The binder, an antibody Fv, covers a largely helical surface of a bacterial protein from the uracil DNA glycosylase superfamily. This surface joins the target's N-terminal helix to a second helix, with adjoining loops, strands and a pair of tyrosines along its edge.

Target sequence: MPTLSQIKNAIMADPQNRTFTERGIEPLFAAPTSARINIVGQAPGVKAEQTRLYWNDKSGDRLREWLGVDREIFYHSDLFAVIPMDFYYPGKGKSGDLPPRKGFAEKWHPHILADLPNIELTILIGHYAQKYYLPENTLNVTETVKIT

Starting binder: VH: DVQLQESGPSLVKPSQTLSLTCSVTGDSVSSMIWSWIRKFPGNRLEYMGFVDHYGIPSYNPSLKSRISITRDTSKNQYYLDLNSVTTEDTATYYCANFHLEYWGQGTLVTVSA VL: DIVLTQSPATLSVTPGNSVSLSCRASQSVITILHWYQQKSHESPRLLIKYASTLESGIPSRFSGSGSGTDFTLSINSVETEDFGMYFCQQGFAMPYTFGGGTKLEIK

Structure prediction before any mutation:
């Protein structure tokens, strides 16, 4: 589908992401149309940014172990969509990584989700994903699982 | 083949709530994002909002306190409620998917005393 | 809100001639700009998505171009069935907005 590629290009061309694009940094997300499981995390960490691969760190090792899948299945089976609250590493703050940028998910998630008709399970990882997706408690997807 | 059809009253009195139903066939309401659009006399189109497959709505800020978009997955339907209508809400109302590829036939709603 | 200004408001053309319709956005919408046709008593029909991608089933005489703020819908060799209203729509920022339309009519 050309739609996902066009959305990725629009994200990279958005002035709000200009400094990332000028540094050669691409948005880290995955949305294969056949995906049945959507993983919504907070934002890529510094290692994910450096390696250009989402969940490519110790947190990702734990996630894959919990899911019962290896790296091949996680990255290449098209079973998973990975749609974090910010597709870019927001940088370091005083006591850890900065939070995902406000407004990023509201702007971009609808465009990504519109082409994911097969999602059966959504995994919300962390406070920001849960706050965004659970405040109305009217989720009508097949299943929603939250992880702190 | 996705098909959408609006239904509801064609006449609503001022200050009442305009309530419309979109019936979806050929796809599941729970698996996609669904929109409401209206066309005023004089050919002005307005995007009203959508509801995603998580049931989370997003609304045109101009309608913020008056609009509700909801769905019933067991009936494969989604709904528009527009509160406190005035004659300025007279329009043809359409349901459509998020990408606006599939549209209902539209239903004219007149707001008149 | 992002305002889309379409020009001209009305375009009169003899069948067989080619036309171009303009849509200008008040701020960049990158390429998230779509074109629709609406004939009398019908629902809008998607023609072009993402500025230049022809929707399946739309005749190849339709084409789109542009990015950022300036967009064009072109119709090569207009046919009698092409007369009606044409709207552009941006999907970049909520609220998504439509242009005011261009009426294409027979000269």

Every structure and binding outcome here is a model's prediction, and none has been measured experimentally. Binder residues carry the prefix VH or VL and are numbered sequentially along each chain, while unprefixed residues belong to the target. Each mutant is made from and compared with the parent, the best design so far.

At the outset, VH covers P110, L113, A114, D115 and P117 and reaches N38, T122 and Y133. VL lies along the N-terminal helix and extends to K107, W108 and H111.

## Mutant 1: VH 53

Carrying VH H53Q, the binder is predicted to interact far more weakly than the parent. The CDR-H2 histidine rests against L113, but the mutant cannot be placed confidently on the target, so no new contacts are available to explain the loss.

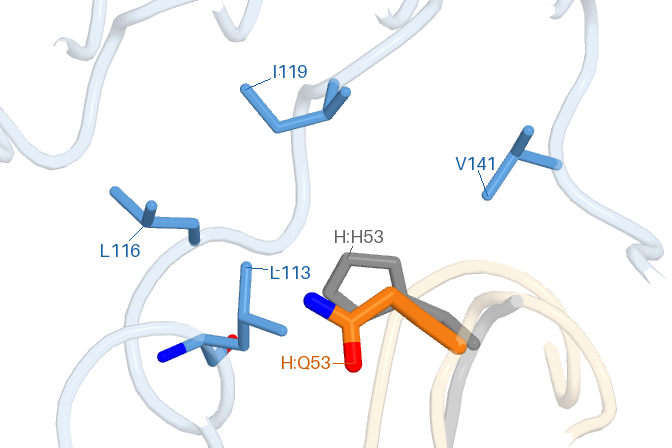
VH H53Q is laid onto the parent's pose near L113, L116 and I119, with the old side chain gray, the new one orange and target residues blue. These views use one predicted model apiece and draw its polar contacts as dashes; a bond that most other predictions lack is treated as absent in the text.

## Mutant 2: VH 52 and 54, VL 96

With VH D52K, VH Y54V and VL Y96E, the predicted hold on the target loosens. VH K52 gains a hydrogen bond to Y132, while VL E96 gives up faint contacts with P110 and H111. VH Y54 hydrogen-bonds to N38 and T122 and packs against T122 and Y133, whereas the short, nonpolar valine retains only Y133. That loss is a plausible cause, though it is not isolated.

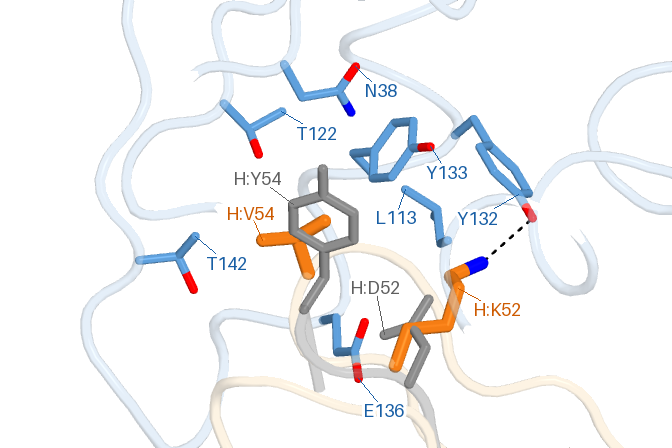
VH Y54V and VH D52K are shown with N38, T122, Y132 and Y133.

## Mutant 3: VH 56

If we introduce VH I56K, we see tighter predicted binding. The CDR-H2 isoleucine leans on Y133; lysine instead packs against Y132 and hydrogen-bonds to its backbone. A long aliphatic stem ending in a donor seems to suit this spot, offering both nonpolar contact and a partner for a backbone carbonyl. This mutant becomes the parent.

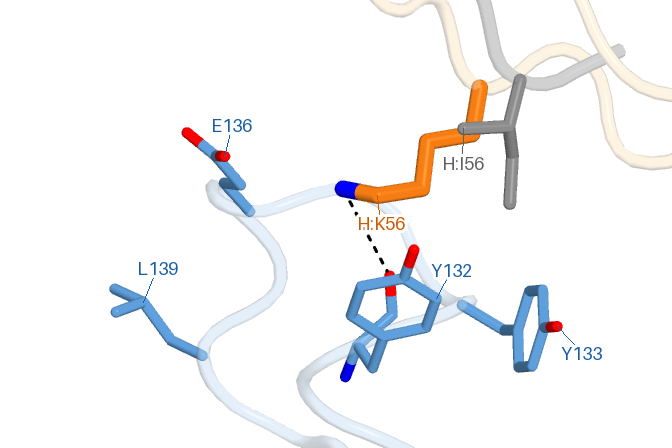
VH I56K is shown with Y132 and Y133.

## Mutant 4: VH 56, VL 50

Combining VH K56H and VL Y50V probably leaves binding far looser than the parent's. VH H56 still touches Y132 but loses the backbone hydrogen bond. In CDR-L2, VL Y50 spreads over T3, Q6 and I7, whereas the smaller valine meets P2 and Q6. Either loss could be responsible, and a new contact between VH H99 and M1 does not compensate.

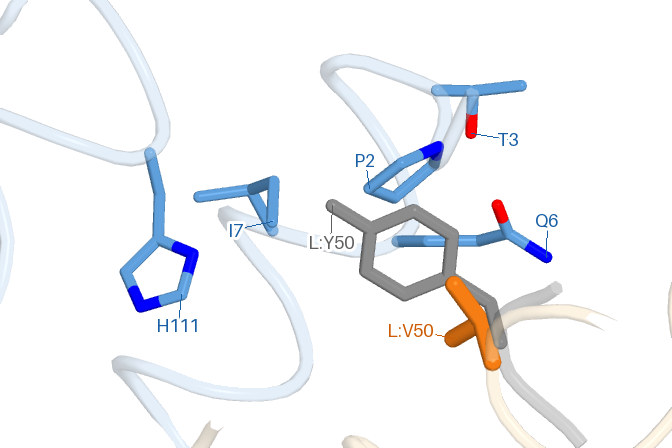
VL Y50V is shown with P2, T3, Q6 and I7.

## Mutant 5: VH 98 and 99, VL 30

Carrying VH F98R, VH H99L and VL I30Y, the binder forms a much weaker predicted interaction. In the parent's CDR-H3, VH F98 covers P110, H111 and A114, and VH H99 packs on A114 and D115, hydrogen-bonding to the latter. VL I30 lies against A10, A13 and D14. The mutant has no reliable pose. Placing arginine on a mostly nonpolar patch may be costly, but the mutations cannot be separated.

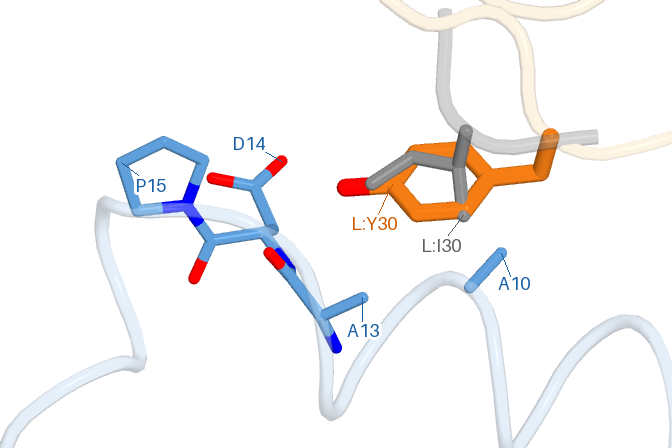
VL I30Y is shown with A10, A13 and D14.

## Mutant 6: VH 50, VL 91 and 92

With VH F50G, VL G91S and VL F92Y, the modelled hold is essentially unchanged. VH G50 loses the contact with P110, and VL S91 preserves the backbone hydrogen bond to H111. In CDR-L3, VL Y92 adds hydrogen bonds to D14 and K107 but gives up W108. VL Y50 also gains bonds to H111 and the Q6 backbone. Gains and losses may cancel, and the parent is retained.

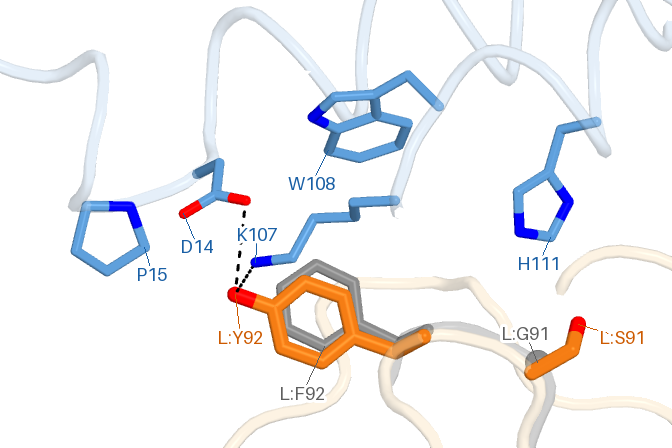
VL F92Y and VL G91S are shown with D14, K107, W108 and H111.

## Mutant 7: VH 50

If we introduce VH F50L alone, predicted binding loosens. Phenylalanine packs on P110, as aromatic rings often do against proline, and leucine makes no lasting contact. VL Y50 again bonds to H111 and the Q6 backbone. The lost ring probably matters, in which case the accompanying mutations may have offset its absence in VH F50G.

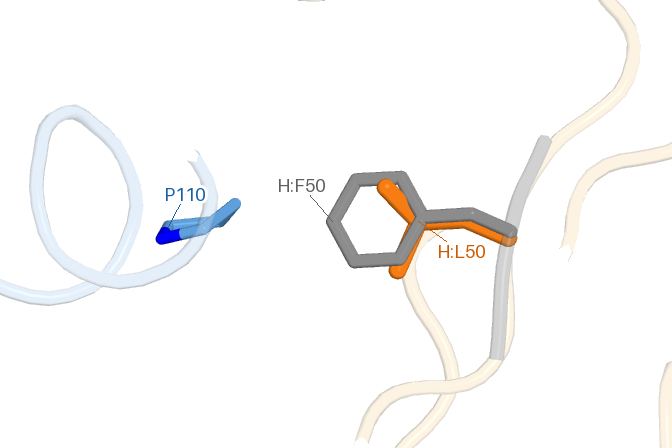
VH F50L is shown with P110.

## Mutant 8: VH 98

The VH F98Q mutant is expected to bind far more loosely than the parent. Glutamine keeps none of the ring's packing on P110, H111 and A114, and the binder shifts. VH I33 and VH H99 leave A114, VH K56 loses its bond to Y132, and VL picks up M1 and P2. The phenylalanine thus appears to anchor the pose through nonpolar contact that an amide cannot supply.

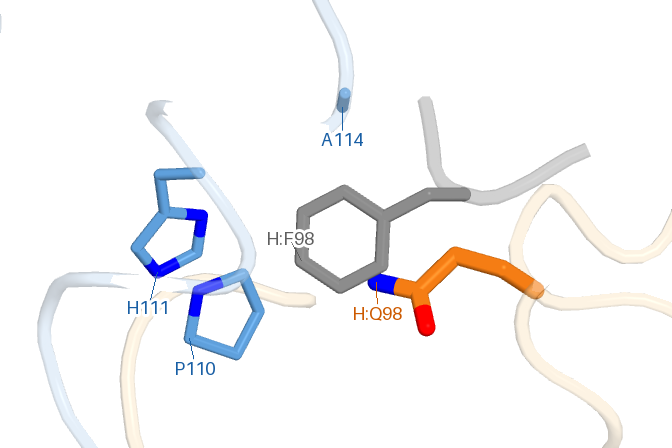
VH F98Q is shown with P110, H111 and A114.

## Mutant 9: VH 33, VL 32

Carrying VH I33A and VL I32V, the binder has a far weaker computed interaction. VH I33 covers P110, L113 and A114, and VL I32 covers A10 and W108. With both shortened, the binder moves: VH A33 meets R23 and the backbone of E22, VL V32 only grazes A13, and the VH H53 contact with L113 disappears. Hydrophobic bulk at one or both positions probably keeps the binder seated.

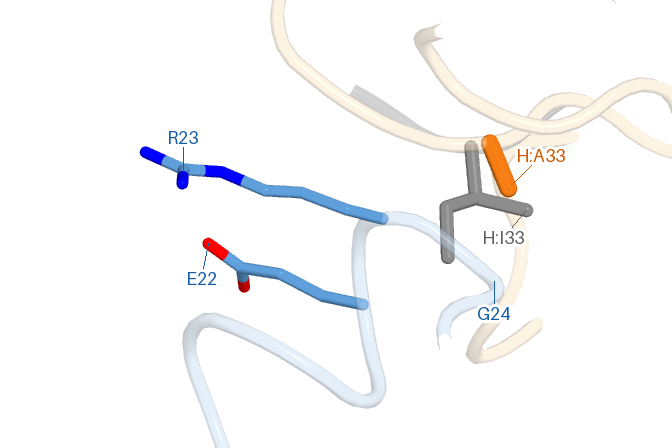
VH I33A is shown with E22, R23 and G24, with the parent laid onto the new pose.

## Mutant 10: VL 31

With VL T31N, the predicted hold stays about the same. The CDR-L1 threonine has no persistent contact, and asparagine merely brushes Q6 and A10, apparently too lightly to matter. The parent is kept.

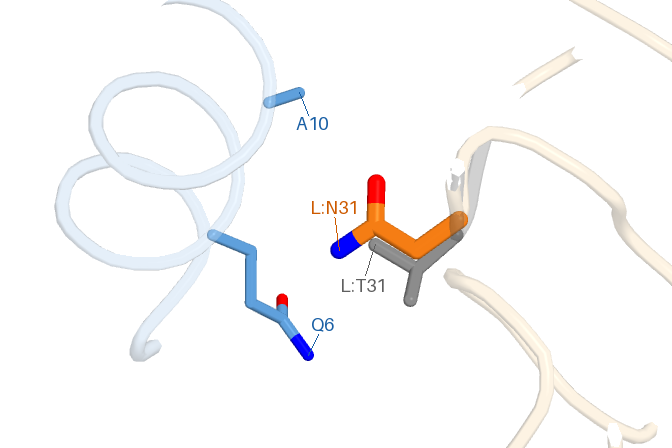
VL T31N is shown with Q6 and A10.

## Mutant 11: VH 54, VL 91 and 96

If we introduce VH Y54F, VL G91Y and VL Y96F, the model gives looser binding. VH F54 still packs on T122 and Y133 but, lacking a hydroxyl, cannot bond to N38 or T122. VL Y91 keeps its backbone bond to H111 and adds packing there, while VL F96 loses a marginal H111 contact. As with VH Y54V, the missing hydroxyl is a likely but unisolated cause.

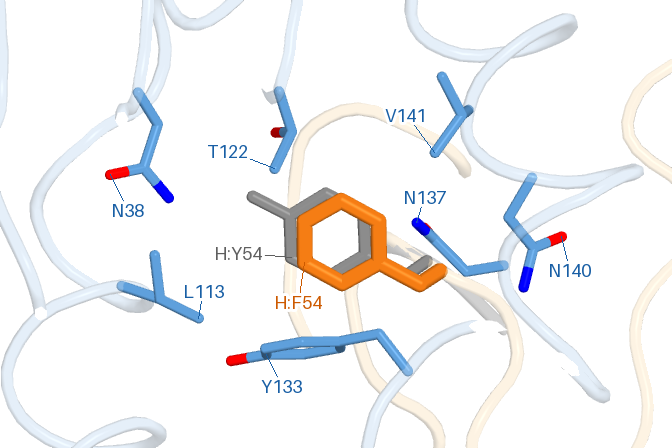
VH Y54F is shown with N38, T122 and Y133.

## Mutant 12: VL 30 and 31

Together, VL I30T and VL T31N are predicted to bind more tightly than the parent. VL T30 retains A10 and A13 but releases D14, VL N31 now hydrogen-bonds to the Q6 backbone, and VL I32 reaches H111. Since VL T31N alone makes little difference, the smaller neighbor may let CDR-L1 settle so that the amide can bond. Both mutations pass into the new parent.

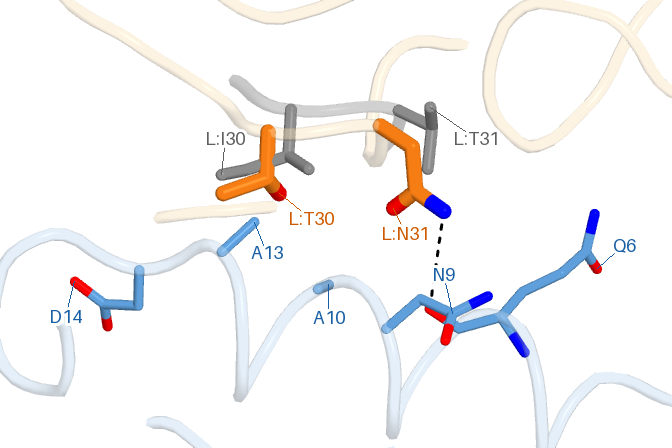
VL I30T and VL T31N are shown with Q6, A10, A13 and D14.

## Mutant 13: VH 99, VL 91

Carrying VH H99K and VL G91S, the binder forms a predicted interaction that roughly matches the parent's. Lysine keeps the packing on A114 and replaces histidine's hydrogen bond to D115 with a salt bridge, apparently an even exchange. VL S91 maintains the backbone bond to H111, and VH M32 gains A114. Neither mutation is adopted here.

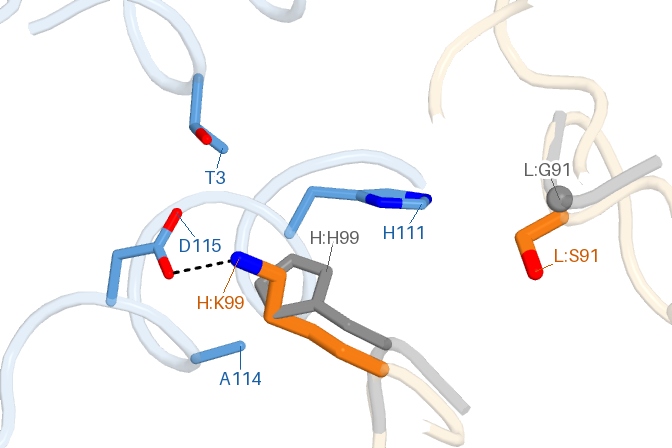
VH H99K and VL G91S are shown with H111, A114 and D115.

## Mutant 14: VH 31 and 99

With VH S31G and VH H99K, the computed hold is much as before. Serine and glycine at this CDR-H1 position both only skim L116 and P117. VH K99 again pairs with D115, suggesting that this carboxylate accepts either partner. The parent stands.

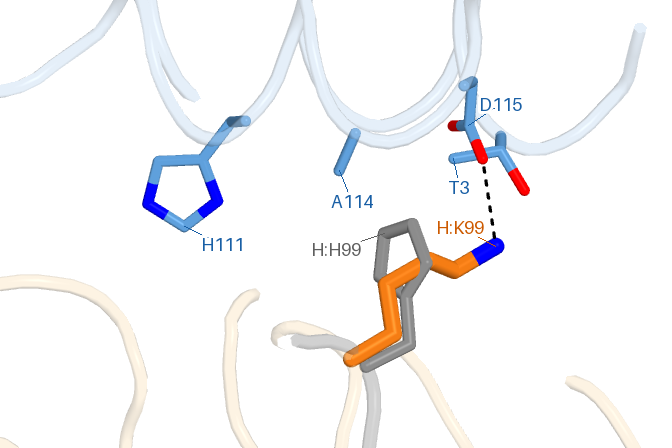
VH H99K is shown with A114 and D115.

## Mutant 15: VH 53

If we introduce VH H53S, we see far looser predicted binding. In the current parent, the histidine both packs on L113 and hydrogen-bonds to its backbone. Serine may be too short to do so, although the mutant's pose is too uncertain to confirm this.

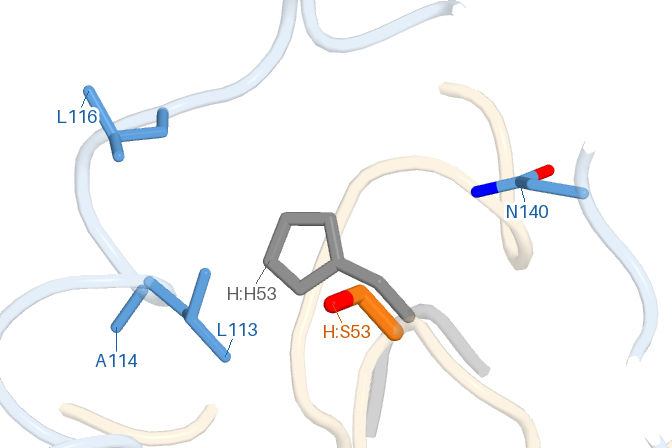
VH H53S is laid onto the parent's pose near L113, A114 and L116.

## Mutant 16: VH 54, VL 92 and 96

The combination of VH Y54R, VL F92D and VL Y96D is modelled as far looser than the parent. VH R54 abandons N38 and T122 and bonds to the Y132 backbone, while VH K56 loses Y132. VL D92 forms a salt bridge with K107, but sheds the ring's packing, including W108, and sits near the like-charged D14. VL D96 has no stable contact. Lost packing and charge repulsion may both contribute.

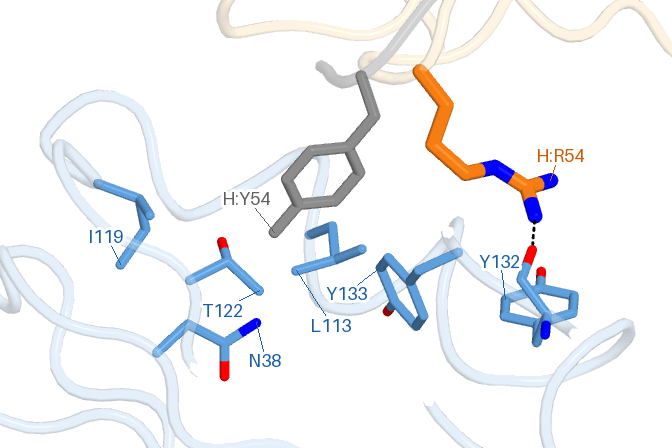
VH Y54R is shown with N38, T122, Y132 and Y133.

## Mutant 17: VH 53, VL 91 and 93

Carrying VH H53Q, VL G91S and VL A93E, the binder is predicted to interact more strongly than the parent. VH Q53 preserves the packing and backbone bond at L113, and VL S91 the bond to H111. VL E93 forms a salt bridge with K107 where alanine had no steady contact. VH M32 also gains A114, and VL N31 adds a bond to Q6. The salt bridge is a plausible source of the gain, but is not isolated. The contacts do not explain why VH H53Q is tolerated here yet so damaging in the starting design. All three mutations are kept.

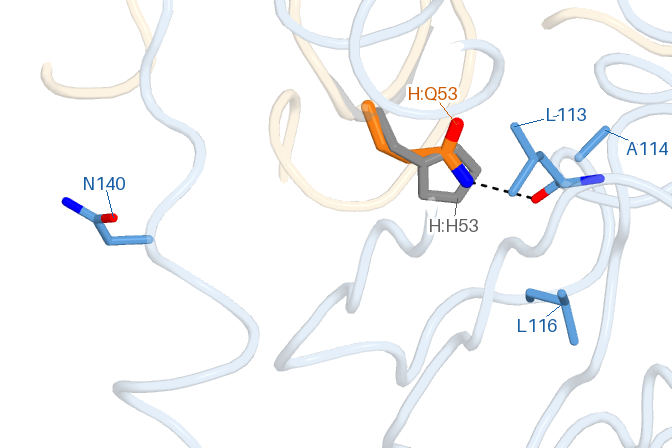
VH H53Q is shown with L113, A114 and L116.

## The resulting design

Mutant 17 is the best design overall, with a confidently modelled interface and far better predicted binding than the start. It carries VH H53Q and VH I56K, together with VL I30T, VL T31N, VL G91S and VL A93E.

Final binder: VH: DVQLQESGPSLVKPSQTLSLTCSVTGDSVSSMIWSWIRKFPGNRLEYMGFVDQYGKPSYNPSLKSRISITRDTSKNQYYLDLNSVTTEDTATYYCANFHLEYWGQGTLVTVSA VL: DIVLTQSPATLSVTPGNSVSLSCRASQSVTNILHWYQQKSHESPRLLIKYASTLESGIPSRFSGSGSGTDFTLSINSVETEDFGMYFCQQSFEMPYTFGGGTKLEIK

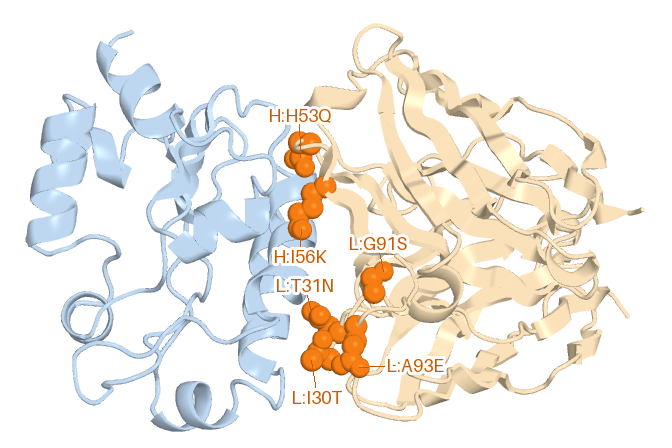
The final complex is shown with the target pale blue, the binder pale orange and side chains that differ from the start as orange spheres.

The predictions favor a hydrophobic center, with phenylalanine at VH 98 and VH 50 and isoleucine at VH 33 covering the patch around P110 and A114. On the VL side, they favor keeping VL I32 and VL F92 against W108, and VL Y50 on the N-terminal helix, although these are varied only in combination.

Around this center, the favored side chains are polar: tyrosine at VH 54 for N38 and T122, lysine at VH 56 for the Y132 backbone, and histidine or lysine at VH 99 for D115. Threonine at VL 30 with asparagine at VL 31 suits the helix around Q6 and A10, and glutamate at VL 93 appears to suit K107. VH 53 takes histidine or, depending on context, glutamine against L113.

The predictions argue against shrinking the central hydrophobic residues or making them polar, and against serine at VH 53. More tentatively, they disfavor removing the VH Y54 hydroxyl or placing an acid at VL 92, beside D14.